# Fitting an antibody to a Shewanella UPF0033 protein

A surface that mixes exposed hydrocarbon with charged groups poses a chemical problem: a binder must cover the nonpolar atoms without stripping water from charges it cannot pair. The UPF0033 domain-containing protein from Shewanella presents such a site, built from helices and adjoining loops. The binder is an antibody Fv. All structures and binding outcomes here are predicted by computation rather than measured.

Target: MNMKTVDARGLSCPTPVVLTMQALEVAQDFKVLVDNPVALERITRMLKDKHNIVPSIENEGDDIIIHVQ

Starting antibody: VH: QVQLVQSGAEVKKPGASVKVSCRASGYTFKYGVASWVRQAPGQGLEWMGWILPEIDDTDYSQKLQGRVTMTTDTSTNTVYMELRTLQSDDTAVYYCARILYDSFDTNGGGVMQVWGQGTTVTVSS VL: DVVMTQSPLSLPVTLGQPASISCRSSQSLLNSKGGNGLNWFQQGPGQSPRRLIYKASDRASGVPDRFSGSGSGTDFTLKISRVEAEDVGVYYCMQDLQEDPTFGGGTKVEIK

Here is the predicted structure of the unmutated complex.
Amino acid sequence: MNMKTVDARGLSCPTPVVLTMQALEVAQDFKVLVDNPVALERITRMLKDKHNIVPSIENEGDDIIIHVQ
Amino acid sequence: QVQLVQSGAEVKKPGASVKVSCRASGYTFKYGVASWVRQAPGQGLEWMGWILPEIDDTDYSQKLQGRVTMTTDTSTNTVYMELRTLQSDDTAVYYCARILYDSFDTNGGGVMQVWGQGTTVTVSS
Amino acid sequence: DVVMTQSPLSLPVTLGQPASISCRSSQSLLNSKGGNGLNWFQQGPGQSPRRLIYKASDRASGVPDRFSGSGSGTDFTLKISRVEAEDVGVYYCMQDLQEDPTFGGGTKVEIK
């Protein structure tokens, strides 16, 4: 399974968070695509609070790219 | 097979609290999102909130914010919904529902959705 | 809140005939990738709800292919190509894209 990109665009919470959690179990370096600020906030909070990860955030048009390392 | 079993019916007075349990069997608790939905007599469905049990993350409906709390007990594979300061218009059947995610499903919506049998809560003087 | 309006409120049908239920949203349910945050649920008499359709047109697991969803933006339709006795009950649309999720008022399907 290739976990380099998790495409969670068009999904309402909490699904983007769940998909990110699943990716963390099988990959150390991946990105998550979201298209709304609520998903961004919840994913970044989960990464920081539960995994001590501070992701880098990139905007690409209407998309938000969350880089998890 | 996945089953959700809820606690039994409750009769409460205004101002009291109720705590409804929802126990799951047949899947790992780790990937289950528990949602709560209620239905007043003769009326439609109303979303109350969700809890993601693995990390205790919650989101509550704005209408109920401040009065509802959802918690988990992972040792018994159970989620709880507590509604405080009950009023007569909180009389309803309360349902738990879970969406179980396939660990390879990147679309997030196509896996089994299971509902509990419902718990009737009656609030009367 | 996003208001979901269903029509008709009551739908008597003949076994074996098609049925069609309409749902309108007060706001667009179209996301940035062209998908729709629209779901359909069925609640049989005395039963818990079950999800039939998500993303406006995708059938949930175990749902017969006589159920289909269509529509985009603010106008959506659930169709049952051949109504069976087990299809009686109340059908609800629900949006889960905007603000708190909200349900339509329901459409009662019954056999005449």
């Amino acid at each position: 399974m290739n976990m380099k990109t998790v495409d969670a665009r068009g999904l309402s919470c909490p699904t983007p968070v769940v998909l990110t959690m699943q990716a963390l179990e099988v990959a150390q370096d991946f990105k998550v695509l979201v298209d709304n600020p609520v998903a961004l906030e919840r994913i970044t909070r989960m990464l920081k609070d539960k995994h001590n990860i501070v992701p880098s955030i990139e905007n690409e048009g209407d998309d938000i790219i969350i880089h998890v390392q | 097979q996945v089953q959700l079993v809820q606690s039994g019916a409750e009769v409460k007075k205004p101002g009291a609290s109720v705590k409804v349990s929802c126990r799951a069997s047949g899947y790992t608790f780790k990937y289950g999102v528990a949602s709560w939905v209620r239905q007043a007599p003769g009326q439609g469905l109303e979303w109350m909130g969700w809890i993601l049990p693995e990390i205790d993350d919650t989101d509550y409906s704005q209408k109920l914010q401040g009065r509802v709390t959802m918690t988990t007990d992972t040792s018994t594979n159970t989620v709880y919904m507590e509604l405080r300061t009950l009023q007569s218009d909180d009389t309803a059947v309360y349902y738990c529902a879970r969406i179980l995610y396939d660990s390879f499903d990147t679309n997030g919506g196509g896996v089994m959705q299971v509902w509990g049998q419902g718990t009737t809560v009656t609030v009367s003087s | 809140d996003v208001v979901m309006t269903q029509s008709p409120l009551s739908l008597p049908v003949t076994l074996g005939q098609p049925a069609s239920i309409s749902c309108r949203s007060s706001q667009s349910l179209l996301n940035s990738k062209g998908g729709n945050g629209l779901n359909w649920f069925q609640q049989g008499p005395g039963q818990s709800p079950r999800r039939l359709i998500y993303k406006a047109s995708d059938r949930a697991s175990g749902v017969p292919d006589r159920f289909s969803g269509s529509g985009s933006g603010t106008d959506f339709t659930l169709k049952i190509s051949r109504v069976e006795a087990e299809d009686v009950g109340v059908y609800y649309c629900m949006q889960d894209l905007q603000e708190d999720p909200t349900f339509g008022g329901g459409t009662k399907v019954e056999i005449k």

Numbering is sequential along each chain and follows no antibody scheme. The heavy chain covers target Pro14 and the helix running from Thr15 to Glu25, and reaches Arg42 and Arg45. The light chain meets the target loops around Gly10 and Asp35. Each design is made from, and compared with, the reference, meaning the best sequence so far.

## The rim and the target loops

Design 1 combines heavy-chain N107T with light-chain E99D, and predicted affinity is reduced. Heavy-chain residue 107, in CDR-H3, only grazes target Leu11 in either form, while light-chain Asp99, in CDR-L3, newly brushes target Ser12. Elsewhere, target Gln22 loses its packing with heavy-chain Tyr31 and a backbone hydrogen bond with heavy-chain Asp102, so the cost may be indirect. Neither mutation is kept.

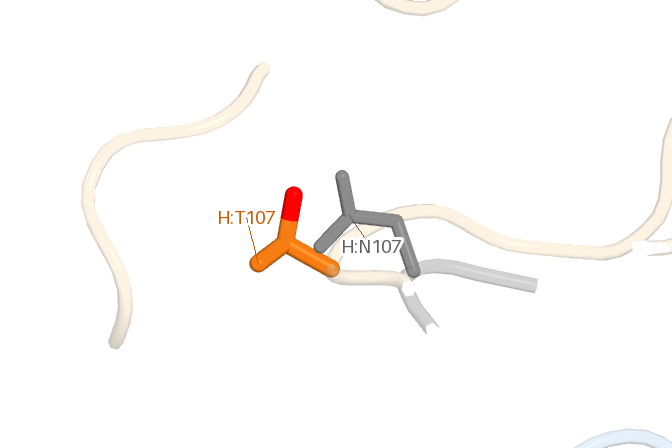
Heavy-chain N107T has no target residue near enough to draw; close-ups show old side chains in gray, new ones in orange and target residues in blue. Throughout, dashed lines are the polar contacts of just the one model drawn; the text counts only contacts that most of the models share.

Bearing heavy-chain T58V and G108F, design 2 is predicted to bind with roughly unchanged strength. Valine in CDR-H2 skims target Arg42 as threonine does, and phenylalanine in CDR-H3 gives up glycine's marginal contact with target Leu11 and Thr15. The heavy-chain Asp102 hydrogen bond disappears again, suggesting that it matters little by itself. The reference stands.

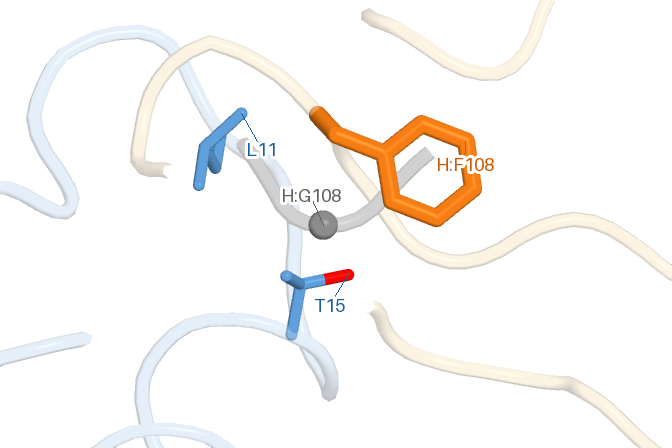
Heavy-chain G108F is shown with target Leu11 and Thr15.

With heavy-chain W50S and light-chain N31H, design 3 appears in the model to bind less tightly. The CDR-H2 tryptophan lies against target Cys13, Pro14 and Arg42, whereas serine holds none of them. In CDR-L1, histidine trades asparagine's hydrogen bond to the target Gly10 backbone for bonds to Ser12 and Asp35 and wider packing. These gains probably cannot repay the loss of the broad indole ring, and the pair is dropped.

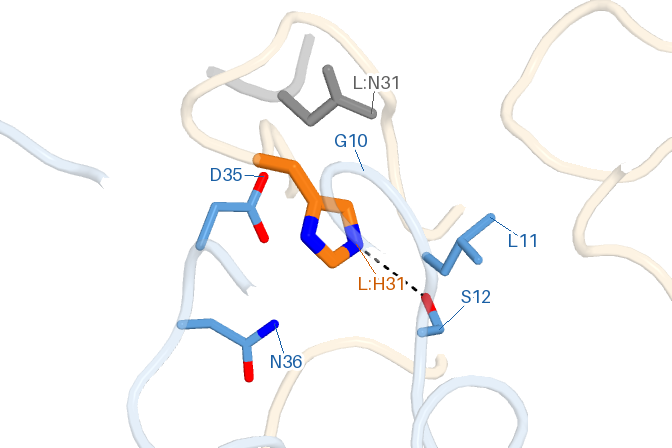
Light-chain N31H is shown with target Gly10, Leu11, Ser12 and Asp35.

## The helical face

Introduced into design 4, heavy-chain K30Q and F104K lower the computed affinity. Neutral glutamine in CDR-H1 forfeits lysine's salt bridge to target Glu25, while heavy-chain residue 104 has no stable partner before or after. The missing charge pair is a plausible cause, although heavy-chain Tyr31 also leaves target Gln22 and heavy-chain Asp59 loses its salt bridge to target Arg42. The reference is unchanged.

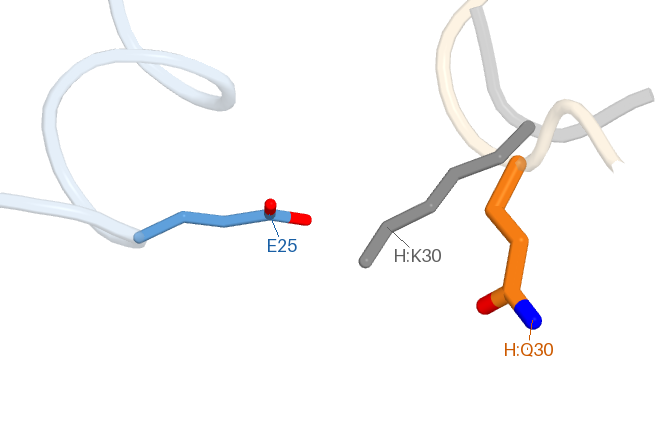
Heavy-chain K30Q is shown with target Glu25.

Predicted affinity after heavy-chain Y101W and D105A, in design 5, is reduced. Tryptophan preserves the CDR-H3 tyrosine's packing against target Thr15 and Val18 but not its hydrogen bond to Thr15. Alanine, like the aspartate it replaces, hardly reaches target Leu19. The larger ring may fit less well, or the lost charge may matter. Both mutations are discarded.

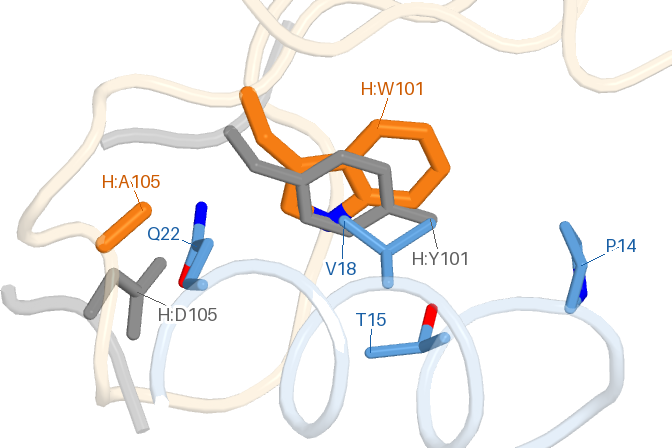
Heavy-chain Y101W and D105A are shown with target Pro14, Thr15, Val18 and Gln22.

Bearing heavy-chain Y31F and light-chain E99D, design 6 is predicted to bind more strongly. The CDR-H1 tyrosine rests on target Gln22 and hydrogen-bonds to Glu25; phenylalanine instead lies across Met21, Gln22 and Glu25. A fully nonpolar ring may suit the methionine and the carbon stems of its polar neighbors. Light-chain residue 99 makes no lasting contact, though a contribution cannot be excluded. Despite losing the salt bridge from heavy-chain Asp59 to target Arg42, this design becomes the reference.

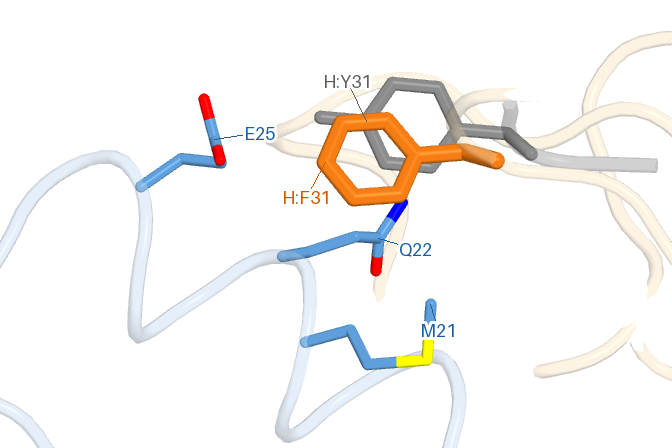
Heavy-chain Y31F is shown with target Met21, Gln22 and Glu25.

With heavy-chain E54W and D105R, design 7 is expected to bind less tightly. The CDR-H2 glutamate leans on target Met21, but tryptophan turns to Lys50 and His51. Arginine loses aspartate's faint contacts with target Leu19 and Gln22. New contacts from heavy-chain Ser103 to target Val6 and Leu19 apparently do not compensate, and design 6 remains the reference.

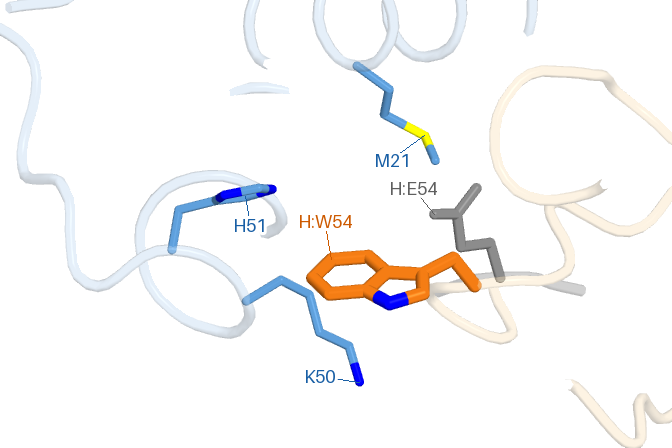
Heavy-chain E54W is shown with target Met21, Lys50 and His51.

Introduced into design 8, heavy-chain L52F and Y101L severely compromise predicted affinity. The CDR-H2 leucine fits against target Pro14, Val17 and Val18, of which phenylalanine retains only Pro14. The new CDR-H3 leucine leaves target Thr15 and Val18 for Met21 and Gln22. The antibody shifts, gaining a salt bridge to target Lys50 but losing packing from heavy-chain Phe31 and Trp50. Shape thus seems to matter as well as hydrophobicity. Neither mutation is retained.

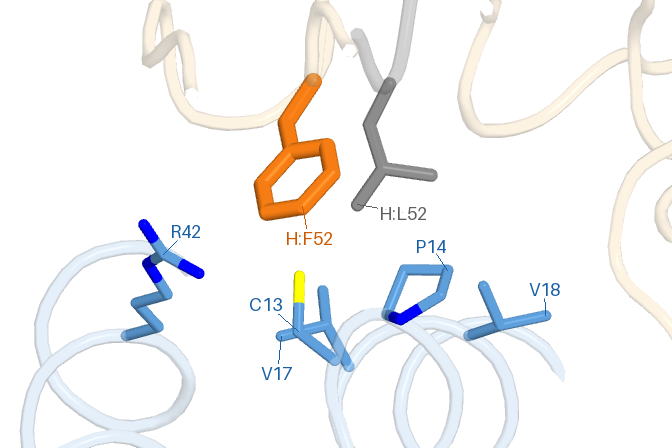
Heavy-chain L52F is shown with target Cys13, Pro14, Val17, Val18 and Arg42.

Computed affinity after heavy-chain F31I and light-chain Q98S, in design 9, is essentially unchanged. Isoleucine keeps target Met21 and exchanges Gln22 and Glu25 for Val18, so one nonpolar contact may substitute for another. Light-chain residue 98, in CDR-L3, engages the target in neither form. Design 6 stays the reference.

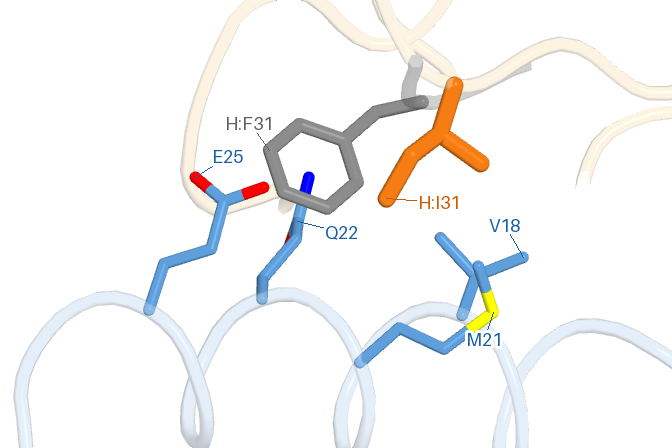
Heavy-chain F31I is shown with target Val18, Met21, Gln22 and Glu25.

Bearing heavy-chain E54K and S103R, design 10 is predicted to bind far less strongly. Both new side chains form salt bridges to target Glu25, replacing glutamate's packing on target Met21 and serine's slight contact with Gln22. Heavy-chain Asp59 regains target Arg42, but heavy-chain Trp50 loses it. With heavy-chain Lys30 already nearby, positive charge may be crowded around a single carboxylate. The pair is rejected.

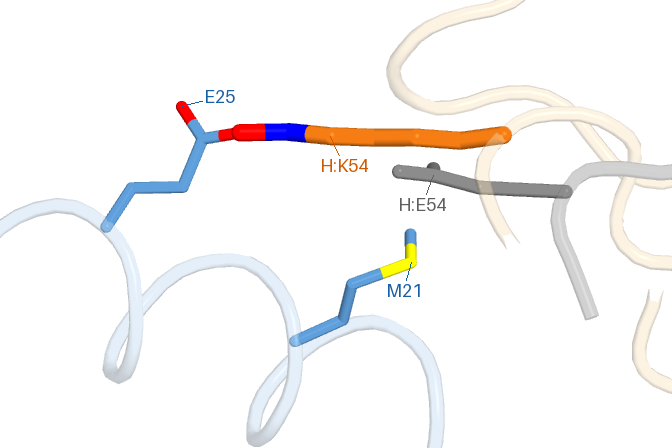
Heavy-chain E54K is shown with target Met21 and Glu25.

## CDR-H3 and the start of the helix

With heavy-chain Y101F and F104Y, design 11 appears in the model to bind about as tightly. Heavy-chain Phe101 still covers target Val18 but cannot hydrogen-bond to Thr15, while the previously unengaged heavy-chain residue 104 reaches target Val26. Either the hydrogen bond is dispensable or the new packing offsets its loss. The reference does not change.

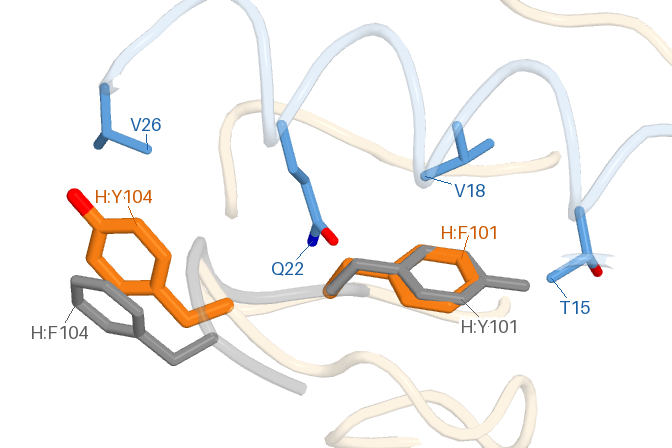
Heavy-chain Y101F and F104Y are shown with target Thr15, Val18, Gln22 and Val26.

Introduced into design 12, heavy-chain Y101I and D102A weaken the predicted affinity. Isoleucine loses the hydrogen bond to target Thr15 yet touches Thr15, Val18, Leu19 and Gln22, and takes over the backbone bond to Gln22 that heavy-chain residue 102 gives up. The wider contacts do not explain the decline, though a preference for a six-membered ring would fit every variant at heavy-chain position 101. Both mutations are set aside.

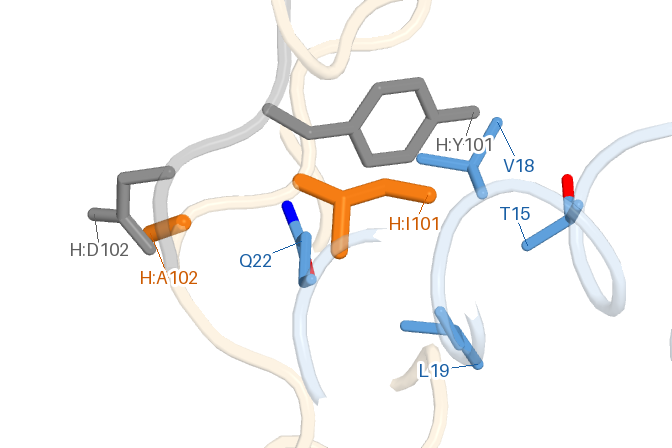
Heavy-chain Y101I and D102A are shown with target Thr15, Val18, Leu19 and Gln22.

Predicted affinity after heavy-chain V33K and D105M, in design 13, is greatly reduced. In the reference, the CDR-H1 valine sits against target Pro14, and the aspartate merely skirts target Leu19 and Gln22. The mutant cannot be placed reliably, so its contacts are unknown. Forcing a long, charged lysine against proline is a likely difficulty. Design 6 is retained.

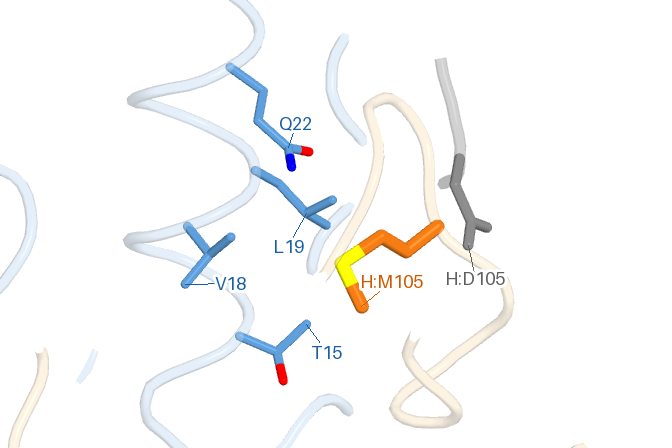
Heavy-chain D105M is shown with target Thr15, Val18, Leu19 and Gln22.

## The light-chain loops and the neighboring heavy-chain surface

Bearing light-chain G35N and Q98S, design 14 is predicted to bind more strongly. Light-chain residue 35, in CDR-L1, still has no consistent contact, and the new serine just reaches target Ser12. Elsewhere, light-chain Asp99 gains a hydrogen bond to the target Cys13 backbone, heavy-chain Asp59 recovers its salt bridge to target Arg42, and heavy-chain Phe104 meets target Lys4. The mutations may act by adjusting loop conformation, and both enter the reference.

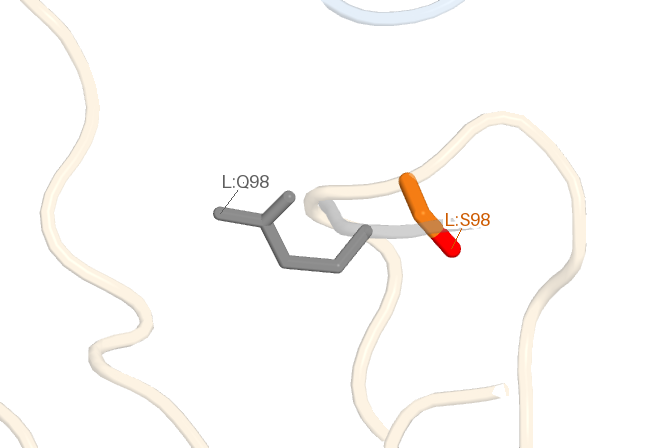
Light-chain Q98S is shown with no target residue near enough to draw.

With heavy-chain F31L and light-chain D99E, design 15 is expected to bind less tightly. Leucine holds target Met21 and Gln22 but loses Glu25. Glutamate, one methylene longer than aspartate, loses the bond to the target Cys13 backbone and only brushes Val38. Since design 9 tolerates the loss of packing on target Glu25, the missing hydrogen bond seems the likelier cause. Design 14 remains the reference.

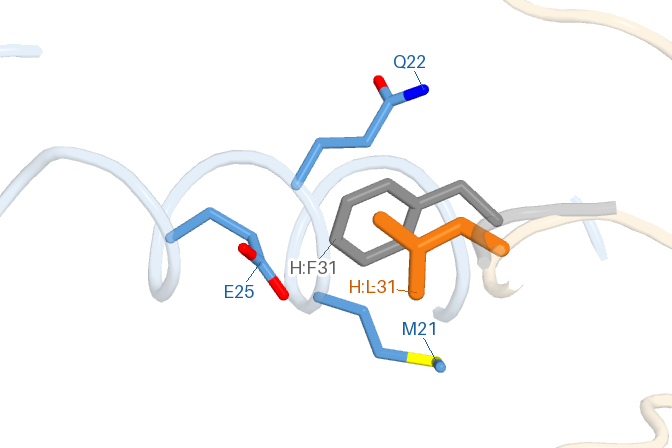
Heavy-chain F31L is shown with target Met21, Gln22 and Glu25.

Introduced into design 16, heavy-chain L52D and I55V sharply lower the computed affinity. In the reference, the leucine covers target Pro14 and Val17, and the isoleucine covers target Met21, Met46 and Lys50. No dependable arrangement emerges for the mutant. Burying a carboxylate against hydrocarbon while shortening a nonpolar neighbor would presumably be costly. Neither mutation is carried forward.

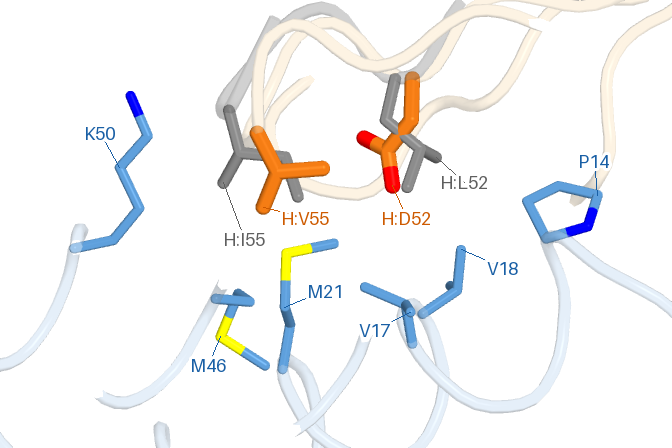
Heavy-chain L52D and I55V are shown with target Pro14, Val17, Val18, Met21, Met46 and Lys50.

Predicted affinity after heavy-chain S103R and light-chain G37R, in design 17, is improved. The CDR-H3 arginine grazes target Gln22, as serine does, and also Val26; the CDR-L1 arginine brushes target Gly10, where glycine has no stable contact. Light-chain Asp99 now also packs against target Cys13, and heavy-chain Phe104 moves from target Lys4 to Met1. These small changes do not clearly explain the gain, but the result suggests that design 10 suffers from E54K or its pairing with S103R. Both mutations are kept.

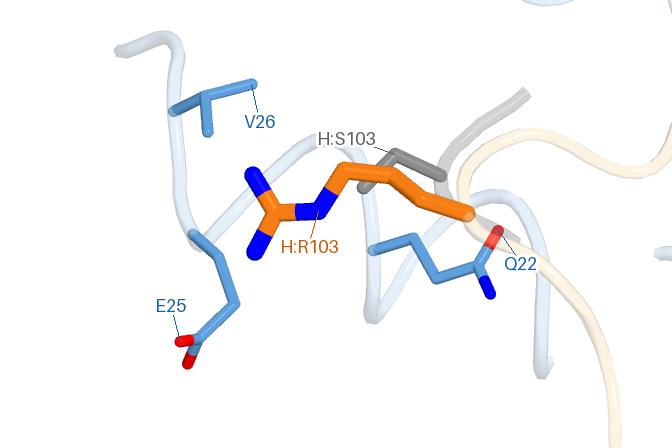
Heavy-chain S103R is shown with target Gln22, Glu25 and Val26.

## The whole interface

Design 17 is the best overall and is predicted to bind far better than the starting antibody. It carries heavy-chain Y31F and S103R with light-chain G35N, G37R, Q98S and E99D.

Final antibody: VH: QVQLVQSGAEVKKPGASVKVSCRASGYTFKFGVASWVRQAPGQGLEWMGWILPEIDDTDYSQKLQGRVTMTTDTSTNTVYMELRTLQSDDTAVYYCARILYDRFDTNGGGVMQVWGQGTTVTVSS VL: DVVMTQSPLSLPVTLGQPASISCRSSQSLLNSKGNNRLNWFQQGPGQSPRRLIYKASDRASGVPDRFSGSGSGTDFTLKISRVEAEDVGVYYCMQDLSDDPTFGGGTKVEIK

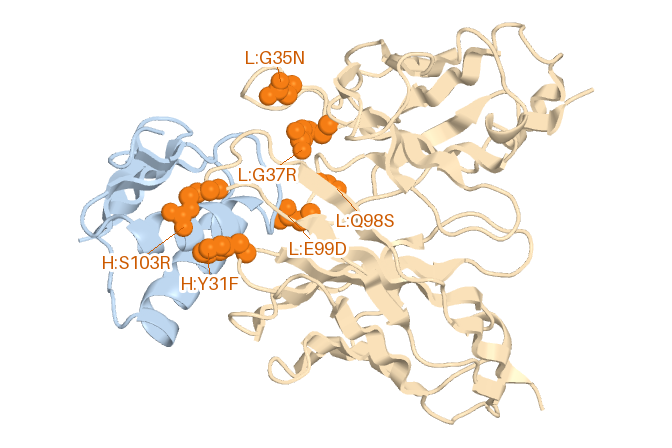
The final complex shows the target in pale blue, the binder in pale orange and side chains that differ from the start as orange spheres.

Because every mutation is tested with a partner, preferences at single positions are inferences. The predictions favor a closely fitted nonpolar center: heavy-chain Val33, Trp50 and Leu52 around target Pro14, and heavy-chain Ile55 against target Met21 and Met46. Heavy-chain position 31 suits phenylalanine, with isoleucine apparently tolerated, and heavy-chain position 101 suits tyrosine or phenylalanine over target Val18.

Around this center, they favor matched polar groups: heavy-chain Lys30 for target Glu25, heavy-chain Asp57 and Asp59 for the target's Arg42 and Arg45 patch, and the short light-chain Asp99 for the target Cys13 backbone. Light-chain Asn31 and Ser32 supply hydrogen bonds to the target loops. The predictions disfavor charge at heavy-chain positions 33 and 52, large changes of size in the center, and replacing heavy-chain Glu54 with a bulky or positive side chain, even when that creates a salt bridge.